# A nanobody against the phosphocarrier protein HPr

The target is the phosphocarrier protein HPr from Collinsella: MVEFTKTIKDPLGLHARPVALLYDIIAKHRSDVSVSIGDRHTDGRDVIGLMALCGECGEDIVFRVSGVDEASCVTSIRNLSL

The starting nanobody, numbered sequentially rather than by an antibody scheme, is: QLQLQESGPGLVKPSETLSLTCTVSGGSTDWSKYLWGWIRQPPGKGLEWIGHILGGEDTYYNPSLENRVTISVDTSKNQFSLKLSSVTAADTAVYYCARIFIDVDTGRLEIYRGQGTLVTVSS

All structures and binding effects here are computed rather than measured, and would need confirming by experiment.

## CDR3 and the helix around target A20

Round one makes V104R in the binder's CDR3, where valine rests against A20, L21 and D24 of a target helix. Relative to the incumbent, the best design so far, the mutation is predicted to make the nanobody a far poorer binder. No reliable bound structure emerges. Although arginine could in principle pair with D24, its length and charge probably suit the nonpolar A20 and L21 badly.

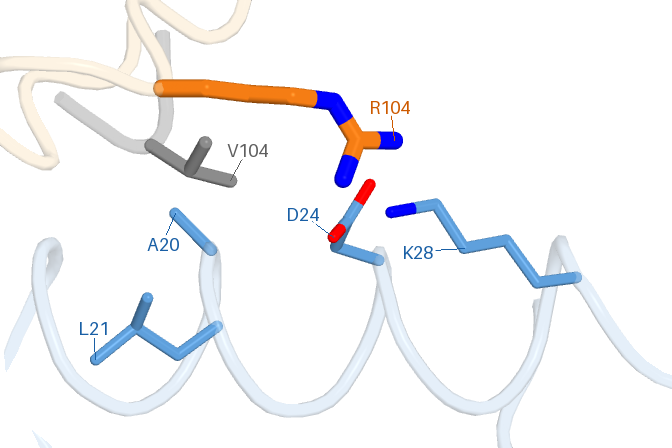
V104R laid onto the earlier pose, with the old side chain gray, the new one orange, and target A20, L21, D24 and K28 blue. Each close-up shows one of several predicted models, with close polar atoms joined by dashes; only those that persist from model to model count as bonds in the text.

Round two combines V104P, at the same site, with I111L, at a CDR3 position touching target I48. Following these mutations, predicted binding is greatly reduced, and the nanobody's placement is uncertain. Proline may distort the loop, or leucine may fit I48 less well; the two effects cannot be separated.

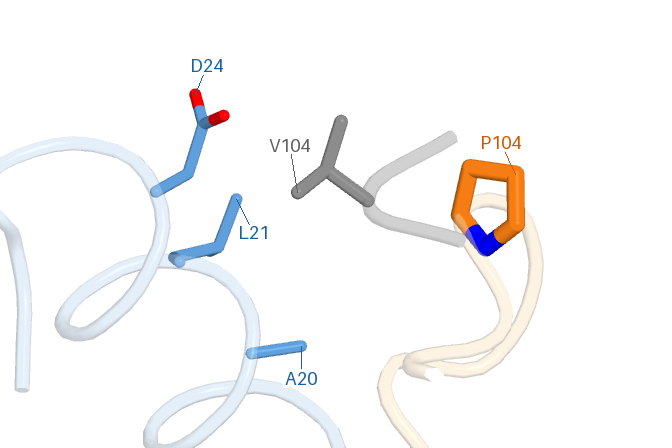
V104P overlaid on the earlier pose, beside target A20, L21 and D24.

## CDR2 and CDR3 across the target's helices

Round three pairs H52E with G107Q. In CDR2, H52 hydrogen-bonds to target Y23 and lies against both Y23 and R45, while G107 in CDR3 only grazes target A16 and R17. Carrying both mutations, the binder is severely impaired in computed binding, with no dependable view of its contacts. Losing the histidine ring could cost packing, and glutamine could crowd a turn that needs glycine.

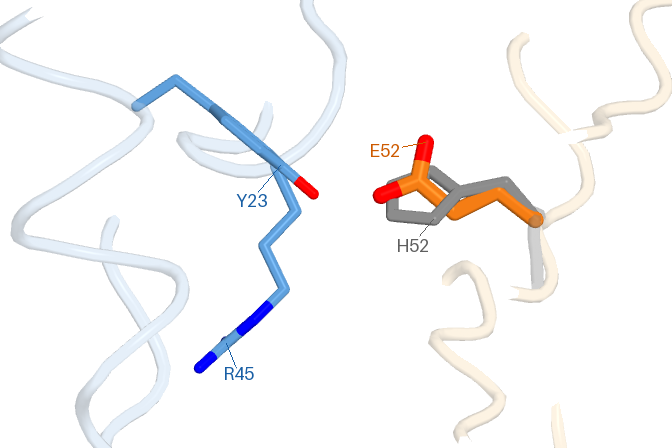
H52E overlaid on the earlier pose, with target Y23 and R45.

Round four tries V104L alone, again replacing the valine that meets target A20, L21 and D24. The variant's modelled grip is far looser than before. No convincing complex is available to explain why so modest an enlargement costs so much in this version of the loop.

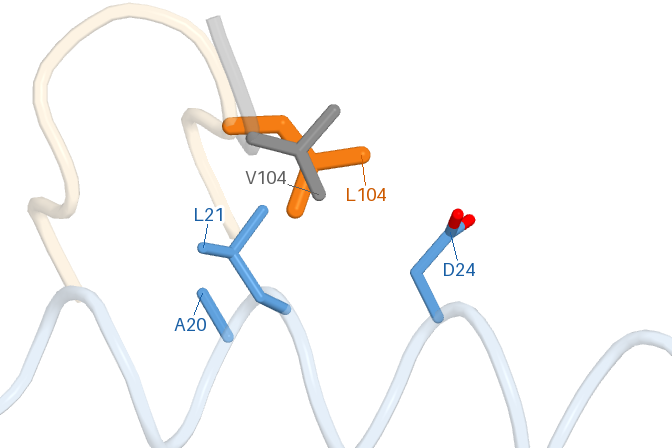
V104L beside target A20, L21 and D24.

Round five brings Y60Q in CDR2, where tyrosine leans on target R45, and I100Y in CDR3, where isoleucine covers target V47 and I48. Relative to the incumbent, the pair makes a much poorer predicted binder, without a well-defined bound position. A tyrosine may be too bulky for the aliphatic patch, though the mutation at 60 could also contribute. The starting design remains the incumbent.

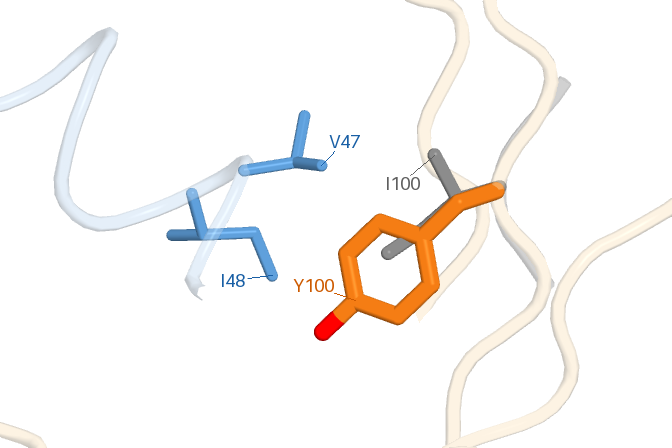
I100Y superimposed on the earlier pose, with target V47 and I48.

## CDR3 along target A16 to D24

Round six makes L109I in CDR3, where leucine contacts target A16, V47 and M51. Following this mutation, predicted binding is enhanced. Isoleucine keeps those partners and also reaches target V19 and A20. The two side chains are equal in size, so the gain probably comes from shape: branching nearer the backbone seems to fill the space between the two helices better. L109I is carried forward.

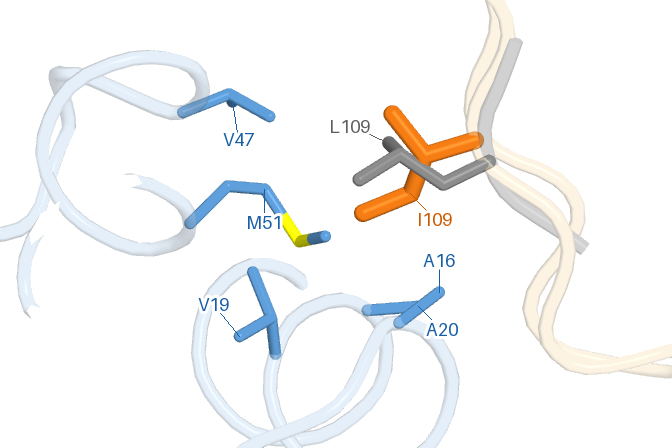
L109I among target A16, V19, A20, V47 and M51.

Round seven combines V104L with T106E. In the incumbent, V104 touches target A20 and D24, and T106 just brushes target R17. Carrying the pair, the binder is improved in computed binding, and both mutations are kept. L104 reaches L21 as well as A20 and D24, while E106 forms a backbone hydrogen bond with R17. Its negative charge may also suit the arginine, although no salt bridge appears. Since V104L alone fares badly in round four, its effect seems to depend on I109, E106 or both.

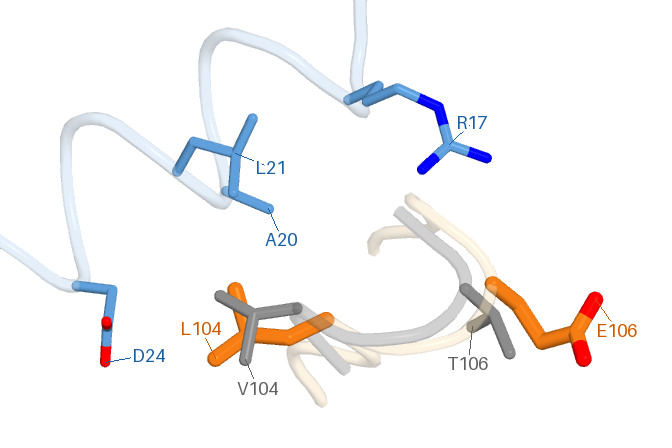
V104L and T106E with target R17, A20, L21 and D24.

Round eight introduces I102D, at a CDR3 isoleucine that sits on target A20 and Y23. The variant's predicted grip is much looser than before, and it cannot be placed reliably. A likely reason is that aspartate removes nonpolar contact and would have to shed water against a methyl group and an aromatic ring, neither of which offsets its charge.

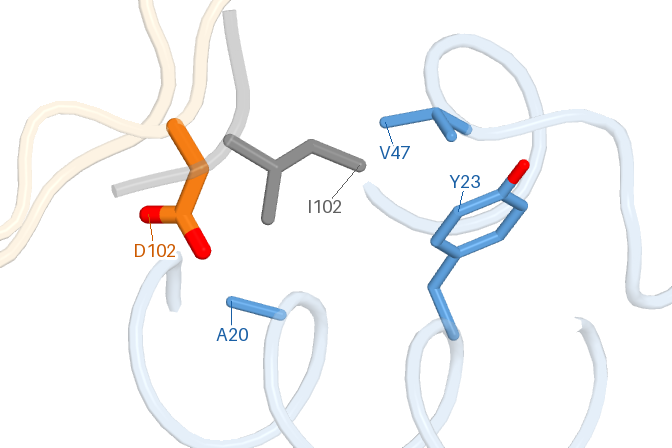
I102D laid onto the earlier pose, near target A20, Y23 and V47.

## Around target Y23, R45 and R17

Round nine makes Y60E, replacing the CDR2 tyrosine that lies against target R45. Relative to the incumbent, this makes the nanobody a better predicted binder. E60 still rests on R45, but now forms a salt bridge with it and a hydrogen bond to target Y23, while binder H52 loses its contact with R45. Unlike the aspartate at 102, this carboxylate has complementary partners, which probably outweigh the lost packing. Y60E joins the incumbent.

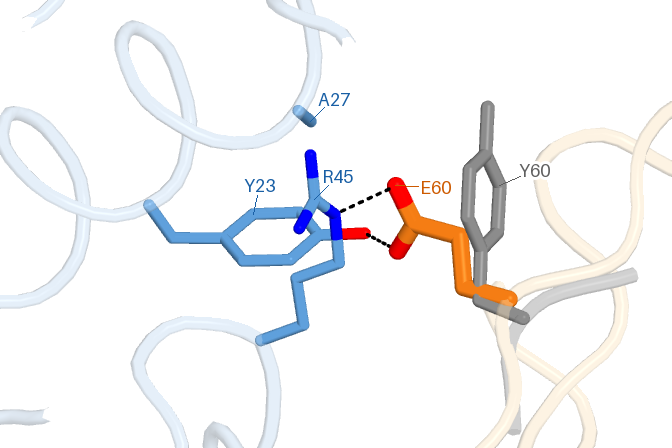
Y60E with target Y23, A27 and R45.

Round ten couples L54F with I109P. L54 in CDR2 skims target Y23 and A27, whereas I109 is seated among target A16, V19, A20, V47 and M51. Following these mutations, modelled binding is sharply reduced, leaving no trustworthy complex. Proline plausibly gives up isoleucine's reach and constrains the backbone, but the larger ring at 54 may share the blame.

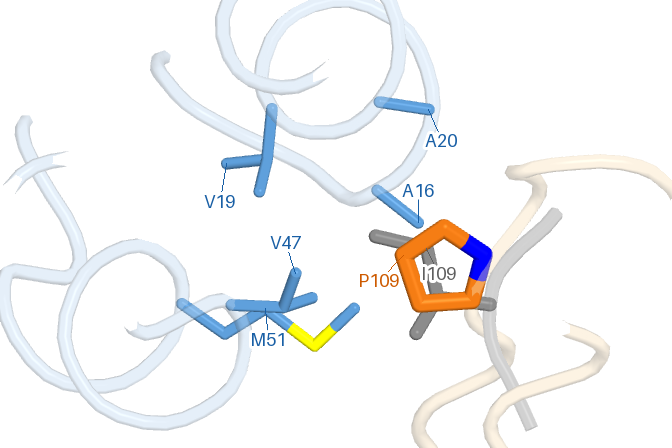
I109P with target A16, V19, A20, V47 and M51.

Round eleven makes L35I in CDR1, where leucine touches target Y23, and E106D, at the residue with the backbone hydrogen bond to target R17. Carrying both, the binder is heavily impaired in predicted binding. I35 still meets Y23, D106 only grazes R17, and binder I102 gains contact with target V47. The shorter acid may serve R17 less well, or isoleucine may sit awkwardly at 35, but these small contact changes do not readily explain so large a loss.

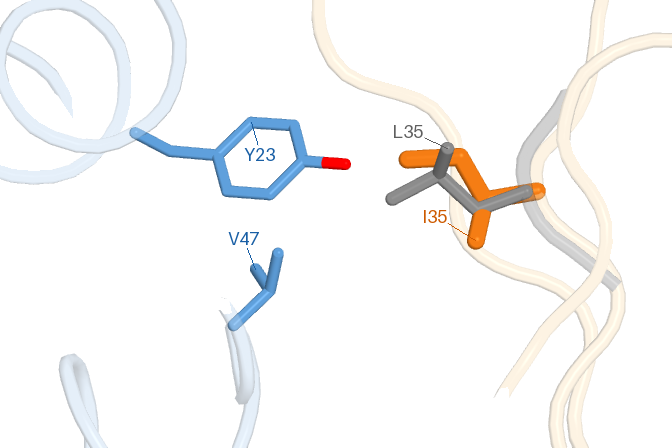
L35I beside target Y23 and V47.

Round twelve combines L54Y and G107R, at binder positions that lightly touch target Y23 and A27, and target A16 and R17, respectively. The variant's computed grip is far looser than before, and its bound arrangement is unresolved. Both mutations add bulk where there may be little room, and the arginine would bring a positive charge close to R17.

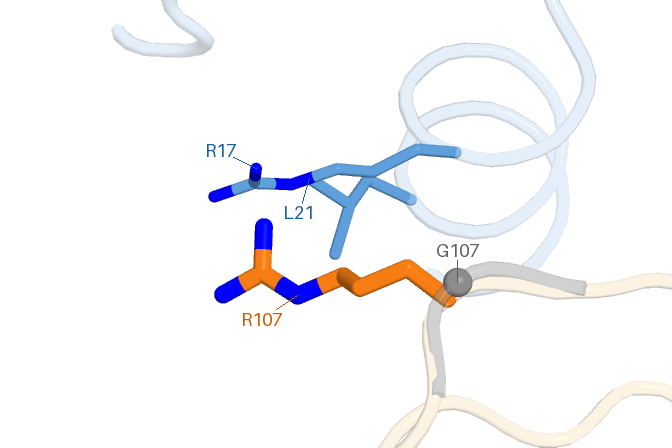
G107R near target R17 and L21.

Round thirteen pairs the reversion E60Y with F101L in CDR3. E60 bonds to target Y23 and R45, while F101 has no lasting target contact. Relative to the incumbent, the mutations make a poorer predicted binder. Y60 and binder H52 both lie against R45 again, but the salt bridge and hydrogen bond from position 60 are gone. L101 also makes no steady contact, so those lost bonds are the likelier cause, though an indirect effect on CDR3 is possible.

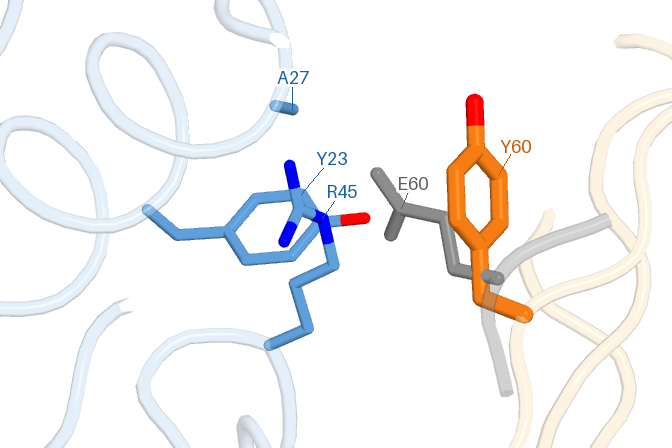
E60Y with target Y23, A27 and R45.

Round fourteen tests G107R by itself, at the glycine bordering target A16 and R17. Following this mutation, predicted binding is greatly reduced, and no credible complex results. G107R is thus enough for a loss like that in round twelve, leaving the effect of L54Y unknown. Repulsion from R17 may contribute, but a need for glycine's small size or flexibility would also fit the result with neutral glutamine in round three.

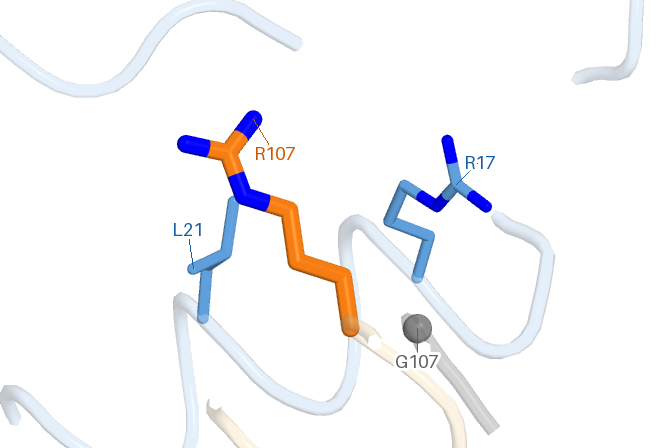
G107R alongside target R17 and L21.

## The contact with target L21 and D24

Round fifteen makes two reversions, E60Y and L104V. E60 engages target Y23 and R45, and L104 spans target A20, L21 and D24. Carrying these mutations, the binder is impaired in modelled binding. Y60 keeps only its packing against R45, and V104 touches only D24. Binder H52 regains target R45 and binder I102 regains target V47, apparently without compensating. Because round thirteen also loses ground with E60Y, the valine's share is unclear.

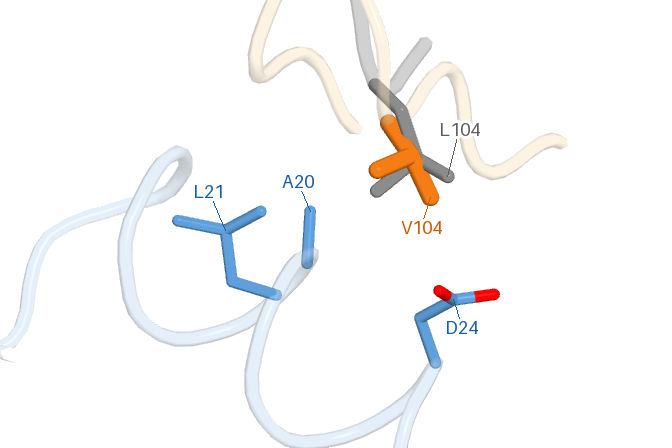
L104V with target A20, L21 and D24.

Round sixteen makes L104I, exchanging the leucine on target A20, L21 and D24 for its isomer. The variant's predicted grip is not appreciably tighter or looser than before, and the incumbent stays. I104 touches only D24 and binder E106 loses its backbone hydrogen bond to target R17, while binder I102 picks up target V47. The loop may be trading one contact for another, which suggests that neither the L21 contact nor that hydrogen bond is indispensable.

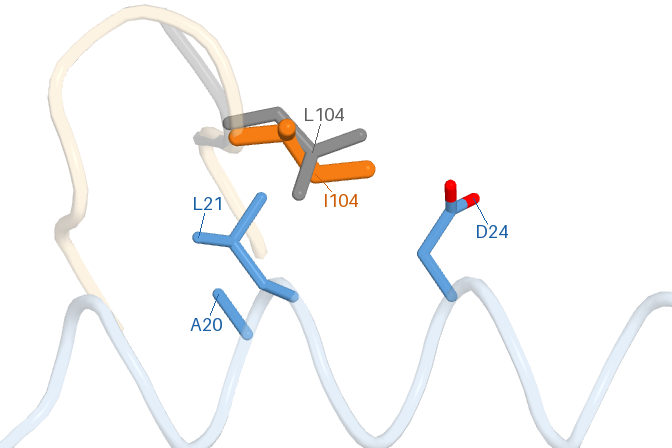
L104I with target A20, L21 and D24.

## The whole interface

The best design is the one from round nine, which carries Y60E, V104L, T106E and L109I and is predicted to bind far better than the start, with a confidently modelled interface.

Its sequence is: QLQLQESGPGLVKPSETLSLTCTVSGGSTDWSKYLWGWIRQPPGKGLEWIGHILGGEDTEYNPSLENRVTISVDTSKNQFSLKLSSVTAADTAVYYCARIFIDLDEGRIEIYRGQGTLVTVSS

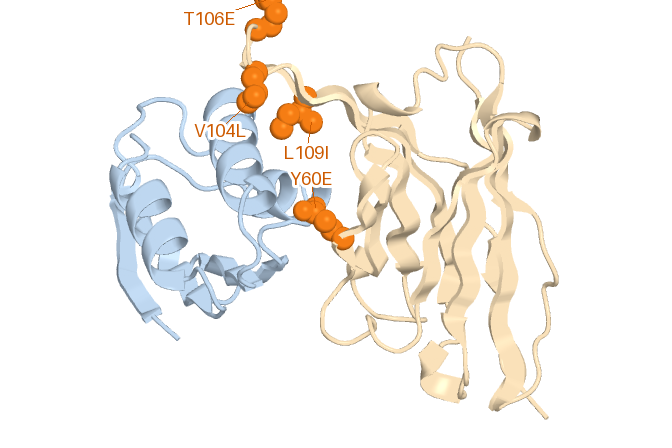
The final complex, with HPr pale blue, the nanobody pale orange, and side chains that differ from the start as orange spheres.

The predictions favor aliphatic side chains over the target's helices. Binder I109 bridges the A16, V19 and A20 surface and the V47 and M51 surface, doing better there than leucine. Binder I102 covers target A20 and Y23, while binder I100 meets target V47 and joins I39 and I111 around target I48. At binder position 104, leucine and isoleucine serve about equally once I109 and E106 are present.

Beside this nonpolar patch, the predictions favor glutamate near the target's arginines. The clearest case is binder E60, which bonds to both R45 and Y23; the benefit of E106 near R17 is never isolated. Binder L35 and H52 also hold target Y23, and framework W49, untested here, lies against target D43, R45 and D46.

The predictions argue against aspartate at binder position 102 and arginine at 104 or 107, where glycine at 107 is the safer choice. Proline at 104 or 109, tyrosine at 100, glutamate at 52 and the L35I and E106D combination are also suspect, though each is seen only in a double mutant. Overall, this surface appears to reward closely fitted hydrophobic shape, with charge placed where a partner is within reach.